# Design review: a nanobody against a DUF302 protein

The target, a DUF302 domain-containing protein from Alphaproteobacteria: MSFQQRISIMRFLRICFLVLFCSTPAWAAETPAIEGTRVFQSALTFDEFLLRLKASIAAHKMGIVAEACADCGARKIGVEIAKNRVVMIYHPRFAVRMLKASIAAGIEAPLRLYVAEQKNGTQLTYRLPSFTFAPYGVQDLDAMAYELDGIFEKIVADTLK

The starting binder, a nanobody (VHH) of 126 residues: EVQLVESGGGVVQPGGSLRLSCAASGFIFSRDDMHWVRQAPGKGPEWVSSIFGTSGATLYADSVKGRFTISRDNSKNTLYLQMNSLRPEDTALYYCARTSGRTVLVPPPNIYFDYSSQGTLVTVSS

Structure prediction before any mutation:
């Protein structure tokens, strides 16, 4: 096994491979390595990113149930914070599959895409469906979640094109 | 043991083409996201392209869009980068990298990989 390949990025950072794009603390400072989470960066403005994301969700046959806007709420109490949205997505066929496989898994729906304004653009974060449903130990949920993993990837790829 | 072994580098004139290969072993290749990264002399790593494991969807850095094509052959556990219309600024050490399972993937400007190859040198000069 090669020297610390699981953390070769960290050795990479310490030895000579600092990413030119990061003007502040290197890769380690940006790595809240929250297991089961995908994080994407974009140079698009928050408003442009959100518009493209919603179009991509619709193009992949997913519906938007709701959005949560913490900066909207903060503004009502006189506090300014960076723009952010939790976009809650679903599809009735996946909801039915999920509930047939496990009523308890209902707490995991609707699935969520988190969009946050950054200094240099916009960040997208989501939990992998396969990670979210794995603890239930139900084969039909795992199959559904794997399919949803692919749908999330396509939504992200279209948004970031 | 995870291994990534790249090949296909060399010297080419501006406007030329090269195809890089990355042979993978020791993991379920078809489920993992794969990436090409380059590092020019005296510079930090620059993300070039990604291909998602589940969907096969692709992403490219603006600097290479329309000129480079990432692809994979799951039957051969091999990742490819077709590089066309090469420019002197494409001169770099190119390596492939993996993000496995549920590891955080952060494409430009921030990139995380749990495994990467040693690299193959591509030189574009007249």
């Amino acid at each position: 096994m090669s020297f610390q390949q699981r953390i070769s990025i960290m050795r990479f950072l310490r030895i000579c491979f600092l990413v030119l794009f990061c003007s502040t603390p290197a890769w380690a400072a940006e790595t809240p390595a929250i297991e089961g989470t995908r994080v994407f960066q974009s140079a698009l403005t928050f408003d442009e990113f959100l518009l493209r994301l919603k179009a991509s969700i619709a193009a992949h046959k997913m519906g938007i149930v709701a959005e949560a806007c913490a900066d909207c709420g903060a503004r009502k109490i006189g506090v300014e914070i960076a723009k952010n949205r939790v976009v809650m997505i679903y599809h009735p066929r996946f909801a039915v599959r999920m509930l047939k496989a496990s009523i308890a898994a209902g707490i995991e729906a609707p699935l969520r895409l988190y969009v946050a304004e950054q200094k240099n653009g916009t960040q997208l974060t989501y939990r992998l469906p396969s990670f979210t449903f794995a603890p239930y130990g139900v084969q039909d949920l795992d199959a559904m979640a794997y399919e949803l993993d692919g749908i999330f990837e396509k939504i992200v790829a279209d948004t970031l094109k | 043991e995870v291994q990534l072994v790249e090949s296909g580098g060399g010297v080419v004139q501006p406007g030329g083409s090269l195809r890089l290969s990355c042979a993978a072993s020791g993991f379920i290749f078809s489920r993992d996201d794969m990436h090409w990264v380059r590092q020019a002399p005296g510079k930090g790593p620059e993300w070039v392209s990604s291909i998602f494991g589940t969907s096969g969807a692709t992403l490219y850095a603006d600097s290479v869009k329309g000129r480079f094509t990432i692809s994979r052959d799951n039957s051969k556990n091999t990742l490819y980068l077709q590089m066309n219309s090469l420019r002197p600024e494409d001169t770099a050490l190119y390596y492939c990298a993996r993000t496995s399972g549920r590891t955080v993937l952060v494409p430009p400007p921030n990139i995380y990989f749990d495994y990467s190859s040693q690299g193959t040198l591509v030189t574009v000069s007249s």

The site combined a target strand, Thr37 to Gln41, with a helical face running from Tyr146 to Leu160. At the start, binder Phe52, Thr54, Ser55 and Leu59 lay against the helical face, binder Asp33 paired with target Arg38, and the nanobody's long CDR3 loop lay along the strand. Numbering is sequential along each chain and follows no antibody scheme.

Every verdict on binding came from a prediction, as did every structure, and nothing was measured.

## 1. P107I

Binder Pro107 rested against target Phe40. Honestly, the P107I mutant looked like a large improvement in predicted binding, and it became the running best.

Ile107 kept that contact and formed backbone hydrogen bonds with target Val39 and Gln41. Proline has no amide hydrogen to donate, so replacing it probably let the loop pair more fully with the strand. As the pose shifted, binder Leu105 gained a backbone bond to target Thr37, binder Leu59 reached target Phe40, and binder Lys65 bonded to the backbone of target Leu160. Binder Thr54 let go of target Gly150 and Glu153.

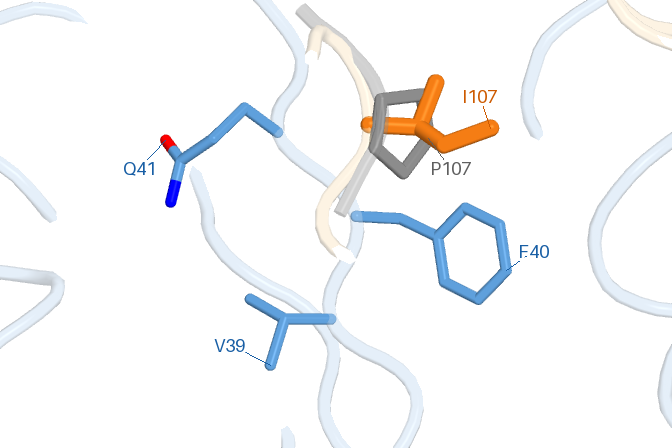
P107I beside target Val39, Phe40 and Gln41, with the old side chain gray, the new one orange and target residues blue. Dashes in these pictures mark polar contacts in a single prediction; the text follows the consensus of the predictions, so the two can differ.

## 2. F52L

Binder Phe52 touched target Arg38, Phe40 and Glu153, spanning strand and helix. Adding F52L to the binder was predicted to make binding much weaker.

Leu52 retained only the Glu153 contact. The smaller side chain apparently could not fill the space between the two parts of the site as the ring had.

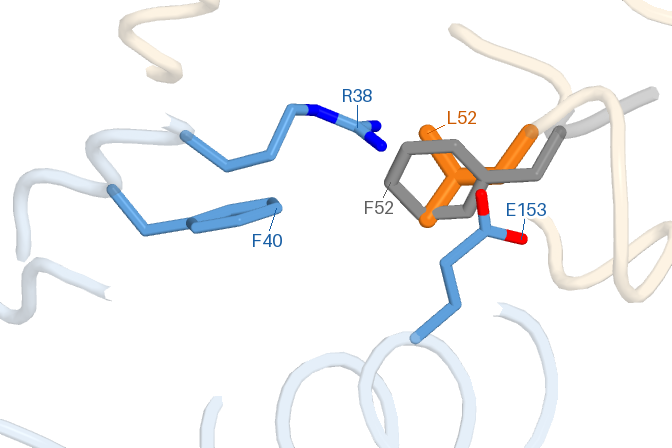
F52L with target Arg38, Phe40 and Glu153.

## 3. D33S

Binder Asp33 formed a salt bridge with target Arg38 but also sat near the like charge of target Glu153. The D33S variant was computed to be a far weaker binder than the running best.

It could not be placed reliably, leaving its contacts unknown. Losing the salt bridge presumably cost more than any relief of repulsion returned.

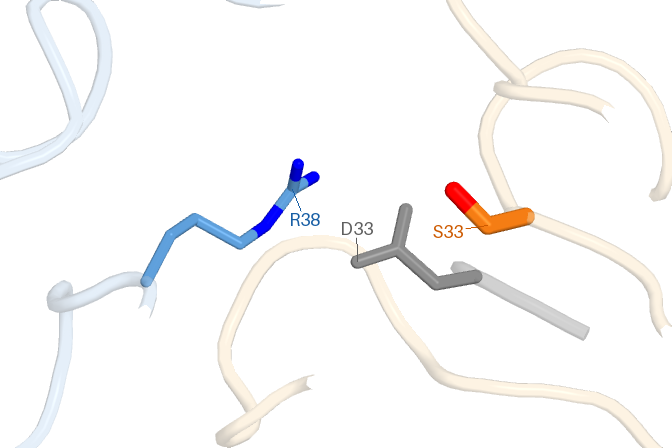
D33S with target Arg38.

## 4. L59V

Binder Leu59 covered a hydrophobic patch made of target Phe40, Ala157 and Leu160. The binder bearing L59V was expected to stick to the target less well than the running best.

Val59 reached only Ala157, suggesting that valine was too short for the patch. A new salt bridge between binder Arg102 and target Glu35 evidently did not compensate.

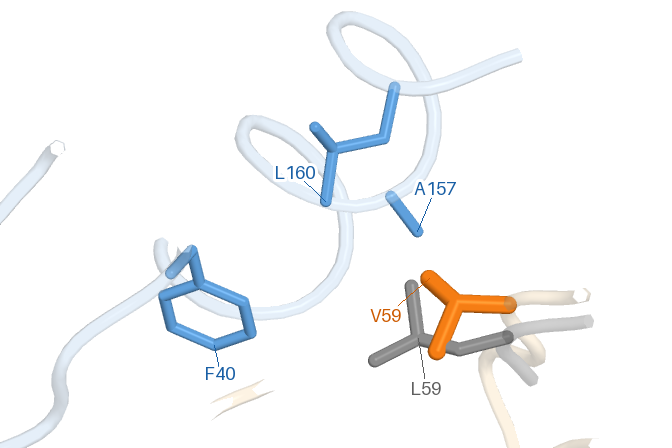
L59V with target Phe40, Ala157 and Leu160.

## 5. V104G and L105P

Binder Val104 touched target Ala33, while binder Leu105 leaned on target Arg38 and paired its backbone with target Thr37 and Val39. By the model's reckoning, this variant was a much weaker binder than the running best.

Gly104 only grazed target Thr37 and Arg38, and Pro105 met target Phe40 but lost the backbone bonds. Proline probably interrupted strand pairing, and glycine may have loosened the loop, though neither mutation was tested alone.

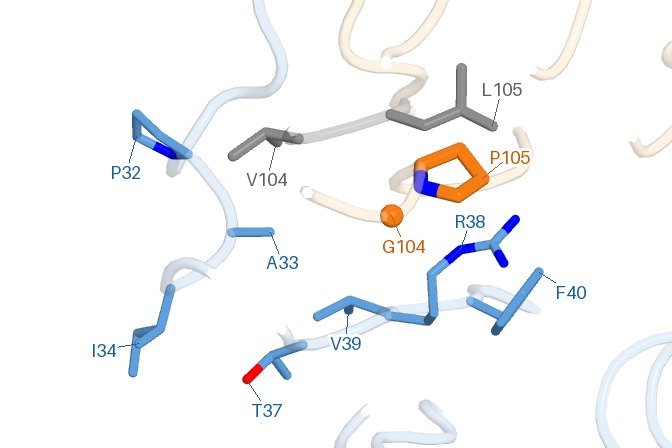
V104G and L105P with target Ala33, Thr37, Arg38, Val39 and Phe40.

## 6. T54D

Binder Thr54 sat against target Tyr146 and Asp149. The short version for T54D: much worse predicted binding.

No dependable binding arrangement emerged. A plausible cause was the added negative charge facing a helix that already carried target Asp149 and Glu153.

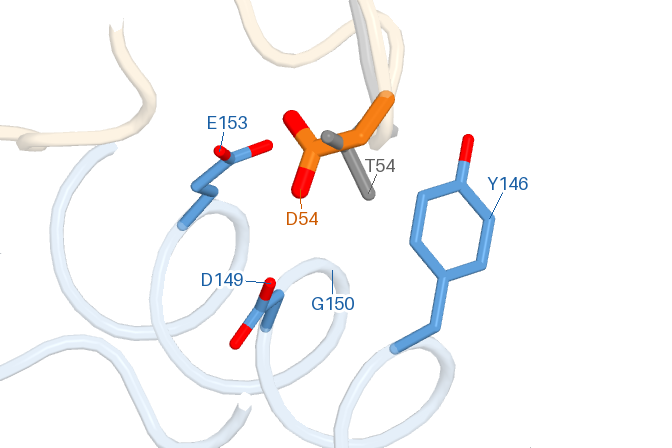
T54D laid onto the earlier design's pose, with target Tyr146, Asp149, Gly150 and Glu153.

## 7. S55Q and V104Y

Binder Ser55 nestled against target Gly150, Glu153 and Lys154, hydrogen bonding to Glu153, and binder Val104 touched target Ala33. Honestly, the double mutant looked like a long step backward in the prediction.

The model could not settle on a placement for it. Both side chains grew, so crowding was a possible cause, particularly where serine had fitted close to the helix. Their separate effects remained unknown.

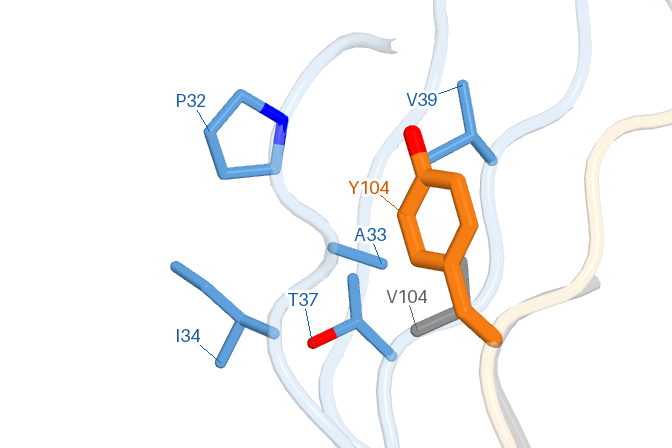
V104Y with target Pro32, Ala33, Ile34, Thr37 and Val39.

## 8. L105T

Binder Leu105 made backbone bonds to target Thr37 and Val39 and lay against target Arg38. Adding L105T to the binder was expected to weaken binding.

Thr105 preserved all of these contacts, but the pose moved, separating binder Arg102 from target Phe131 and binder Val106 from target Val39. Backbone pairing alone seemed insufficient, and the larger, nonpolar leucine may have helped seat the surrounding loop.

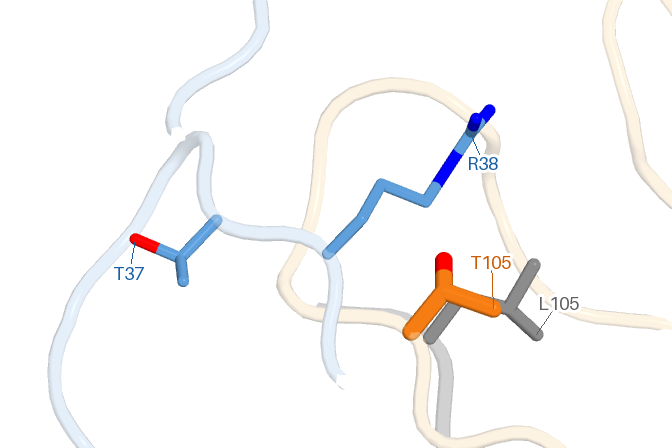
L105T with target Thr37 and Arg38.

## 9. R102Y

Binder Arg102 hydrogen bonded to target Ser130 and rested on target Phe131. The R102Y variant was modelled as a far weaker binder than the running best.

Tyr102 lost both contacts and merely brushed target Ile34, Gly36 and Thr37 in a shifted pose. Binder Lys65 also lost its bond to target Leu160. A rigid ring probably could not reproduce arginine's long, flexible reach.

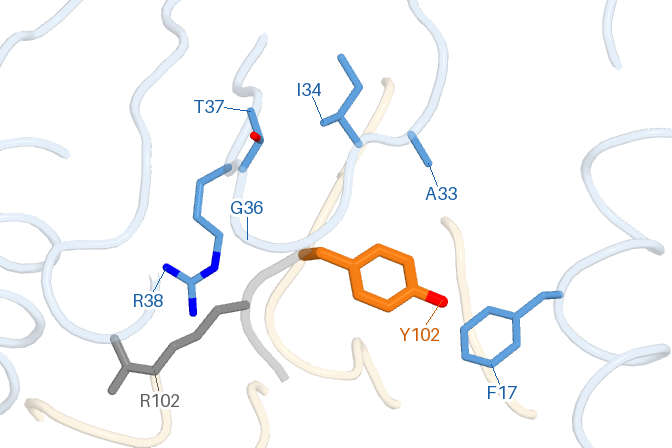
R102Y, with the old binder laid onto the new pose, near target Ile34, Gly36, Thr37 and Arg38.

## 10. F52Y and L59I

Binder Phe52 contacted target Arg38, Phe40 and Glu153, and binder Leu59 contacted target Phe40, Ala157 and Leu160. The binder bearing F52Y and L59I was predicted to stick far worse than the running best.

Its position on the target was too uncertain to interpret. Both mutations were conservative, but an extra hydroxyl or a relocated branch may have disturbed the close fit around Phe40. Either or both could have been responsible.

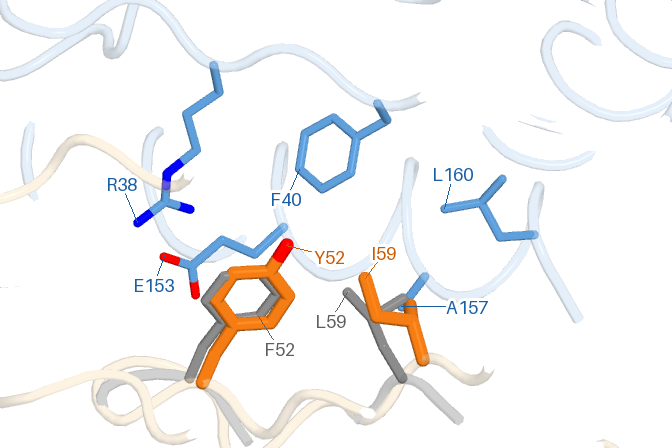
F52Y and L59I with target Arg38, Phe40, Glu153, Ala157 and Leu160.

## 11. V106S

Binder Val106 lay against target Val39. By the model's reckoning, the V106S variant was a weaker binder than the running best.

Ser106 hardly reached Val39. The small polar side chain likely gave up a hydrophobic contact that had supported the paired backbones.

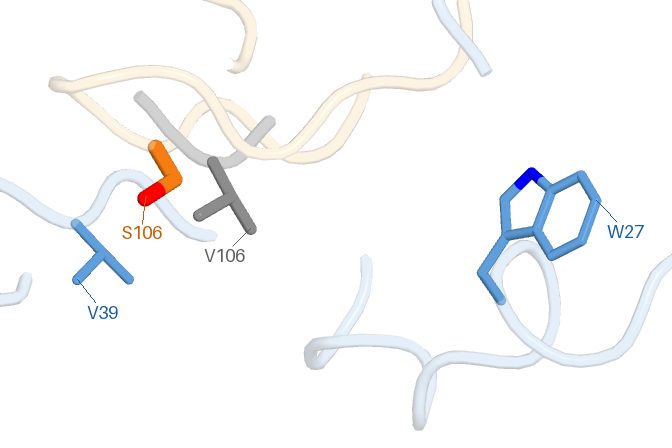
V106S with target Trp27 and Val39.

## 12. N110M

Binder Asn110 had no consistent partner on the target. The short version for N110M: much worse binding was expected.

Met110 gained contacts with target Trp27 and Ala28, while the pose shifted and binder Pro108 left target Gln41. The new packing may have drawn the loop away from a better position, although the contacts did not clearly explain so large a decline.

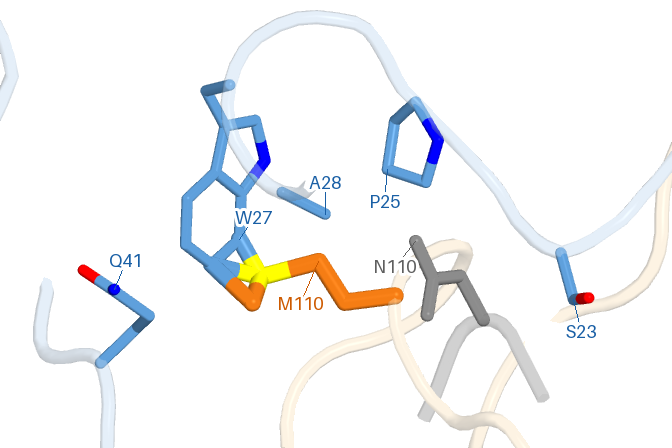
N110M with target Trp27, Ala28 and Gln41.

## 13. L59W and I111Y

Binder Leu59 occupied the patch at target Phe40, Ala157 and Leu160, whereas binder Ile111 only skimmed target Val19. Honestly, this mutant looked like a major setback for modelled binding.

No trustworthy pose was found. Tryptophan may have been too bulky for the patch, but a contribution from I111Y could not be excluded.

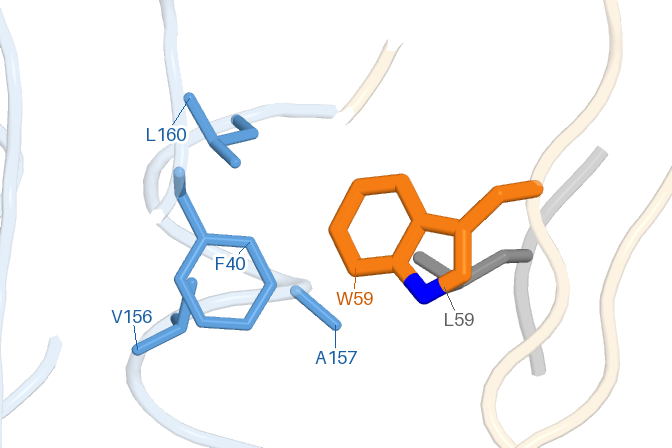
L59W with target Phe40, Val156, Ala157 and Leu160.

## 14. N110I

In the running best, binder Asn110 still lacked a stable target contact. Adding N110I was predicted to make binding weaker.

Ile110 made only glancing contact with target Ala28, and binder Arg102 gained a salt bridge to target Glu35. These contacts did not explain the decline. Since both hydrophobic replacements fared worse, asparagine perhaps suited the loop's shape or exposure to water.

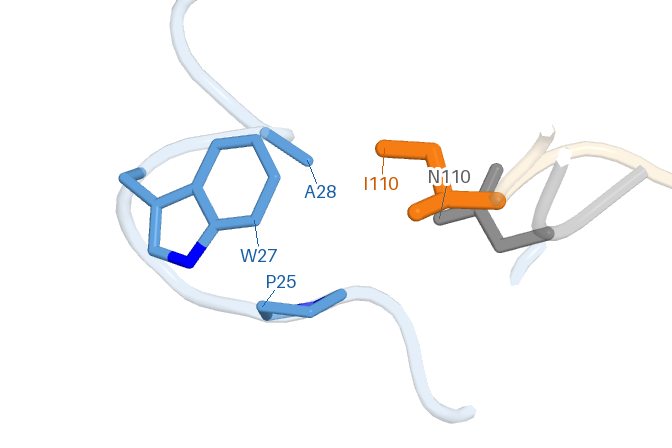
N110I with target Pro25, Trp27 and Ala28.

## 15. G101R

Binder Gly101 made only faint contact with target Arg38. The G101R variant was computed to be a stronger binder than the running best, and the mutation was carried forward alongside P107I.

Arg101 formed a salt bridge with target Asp149, hydrogen bonded to target Ser130 and lay against target Tyr146. Reaching the acidic helix apparently outweighed the nearby like charge of target Arg38. Binder Arg102 also paired with target Glu35, and binder Val104 met target Thr37.

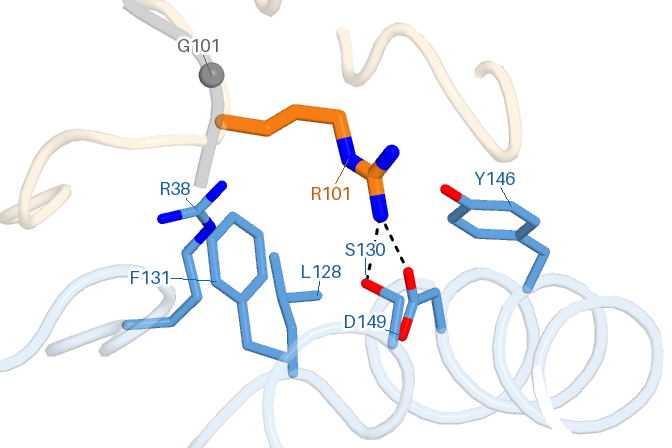
G101R with target Arg38, Ser130, Tyr146 and Asp149.

## 16. R101K and P108G

Binder Arg101 engaged target Ser130, Tyr146 and Asp149 close to target Arg38, and binder Pro108 rested on target Gln41. The binder bearing R101K and P108G was predicted to stick better than the running best, and both mutations were kept.

Lys101 bridged to both target Asp149 and Glu153 and touched target Leu128, without the close approach to Arg38. Gly108 scarcely met Gln41, but binder Pro109 took over that contact. Binder Ser100 gained a backbone hydrogen bond to target Arg38, while binder Arg102 left target Phe131. Better charge pairing, a more flexible loop, or both could have accounted for the gain.

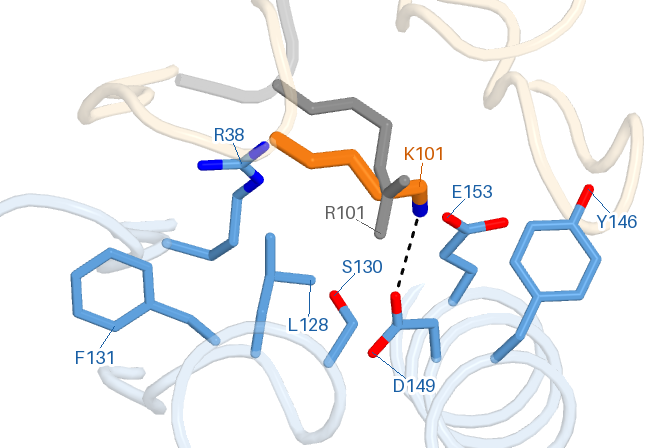
R101K with target Arg38, Leu128, Asp149 and Glu153.

## 17. A57Y and L59Y

Binder Ala57 lightly brushed target Glu153 and Ala157, and binder Leu59 still covered target Phe40, Ala157 and Leu160. By the model's reckoning, this variant was a far weaker binder than the running best.

Tyr57 lay against target His60, Lys154 and Ala157, while Tyr59 kept Phe40 and Leu160 but lost Ala157. Despite the added contacts, the rings may have pushed the binder into a poorer fit. Neither mutation could be blamed individually.

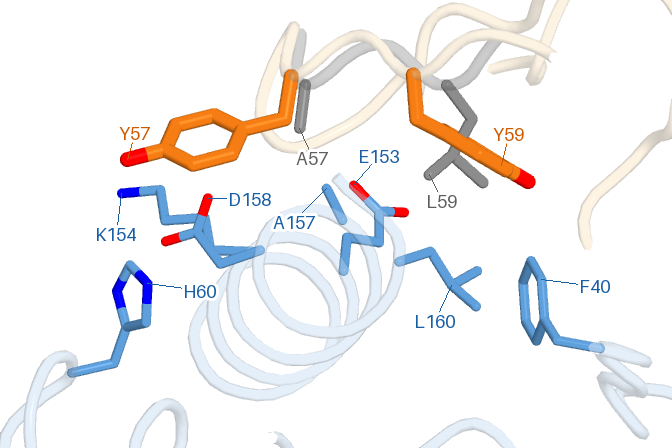
A57Y and L59Y with target Phe40, His60, Lys154, Ala157 and Leu160.

## The resulting design

The best design overall was variant 16: EVQLVESGGGVVQPGGSLRLSCAASGFIFSRDDMHWVRQAPGKGPEWVSSIFGTSGATLYADSVKGRFTISRDNSKNTLYLQMNSLRPEDTALYYCARTSKRTVLVIGPNIYFDYSSQGTLVTVSS

It differed from the start by G101K, P107I and P108G. Its predicted binding was far better than the starting design's, and its interface was modelled with confidence.

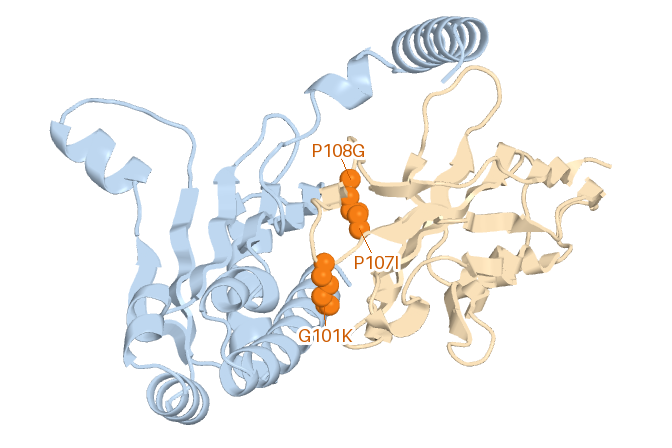
The whole final complex, with the target pale blue, the binder pale orange and side chains that differ from the start as orange spheres.

## What this target wants from a binder

Along the target strand, the predictions favored backbone pairing through binder positions 105 and 107, with nonpolar side chains at Leu105, Val106 and Ile107. Around target Phe40 and the neighboring helix, they favored a phenyl ring at binder position 52 and leucine at 59, with small, polar Thr54 and Ser55 retained against the helix.

They also favored matched charges: binder Asp33 opposite target Arg38, and a long positive side chain at binder position 101 facing target Asp149 and Glu153. Lysine did best there, though it was tested only together with Gly108. Binder Arg102 and Asn110 outperformed their replacements for less certain reasons, and Arg102 had no steady contact in the final interface.

The predictions argued against proline in the paired segment, shorter side chains at binder positions 52 and 59, small polar residues at 105 and 106, an acid at 54 and loss of the acid at 33. Every variant that introduced tyrosine or tryptophan also fared far worse, although most carried a second mutation.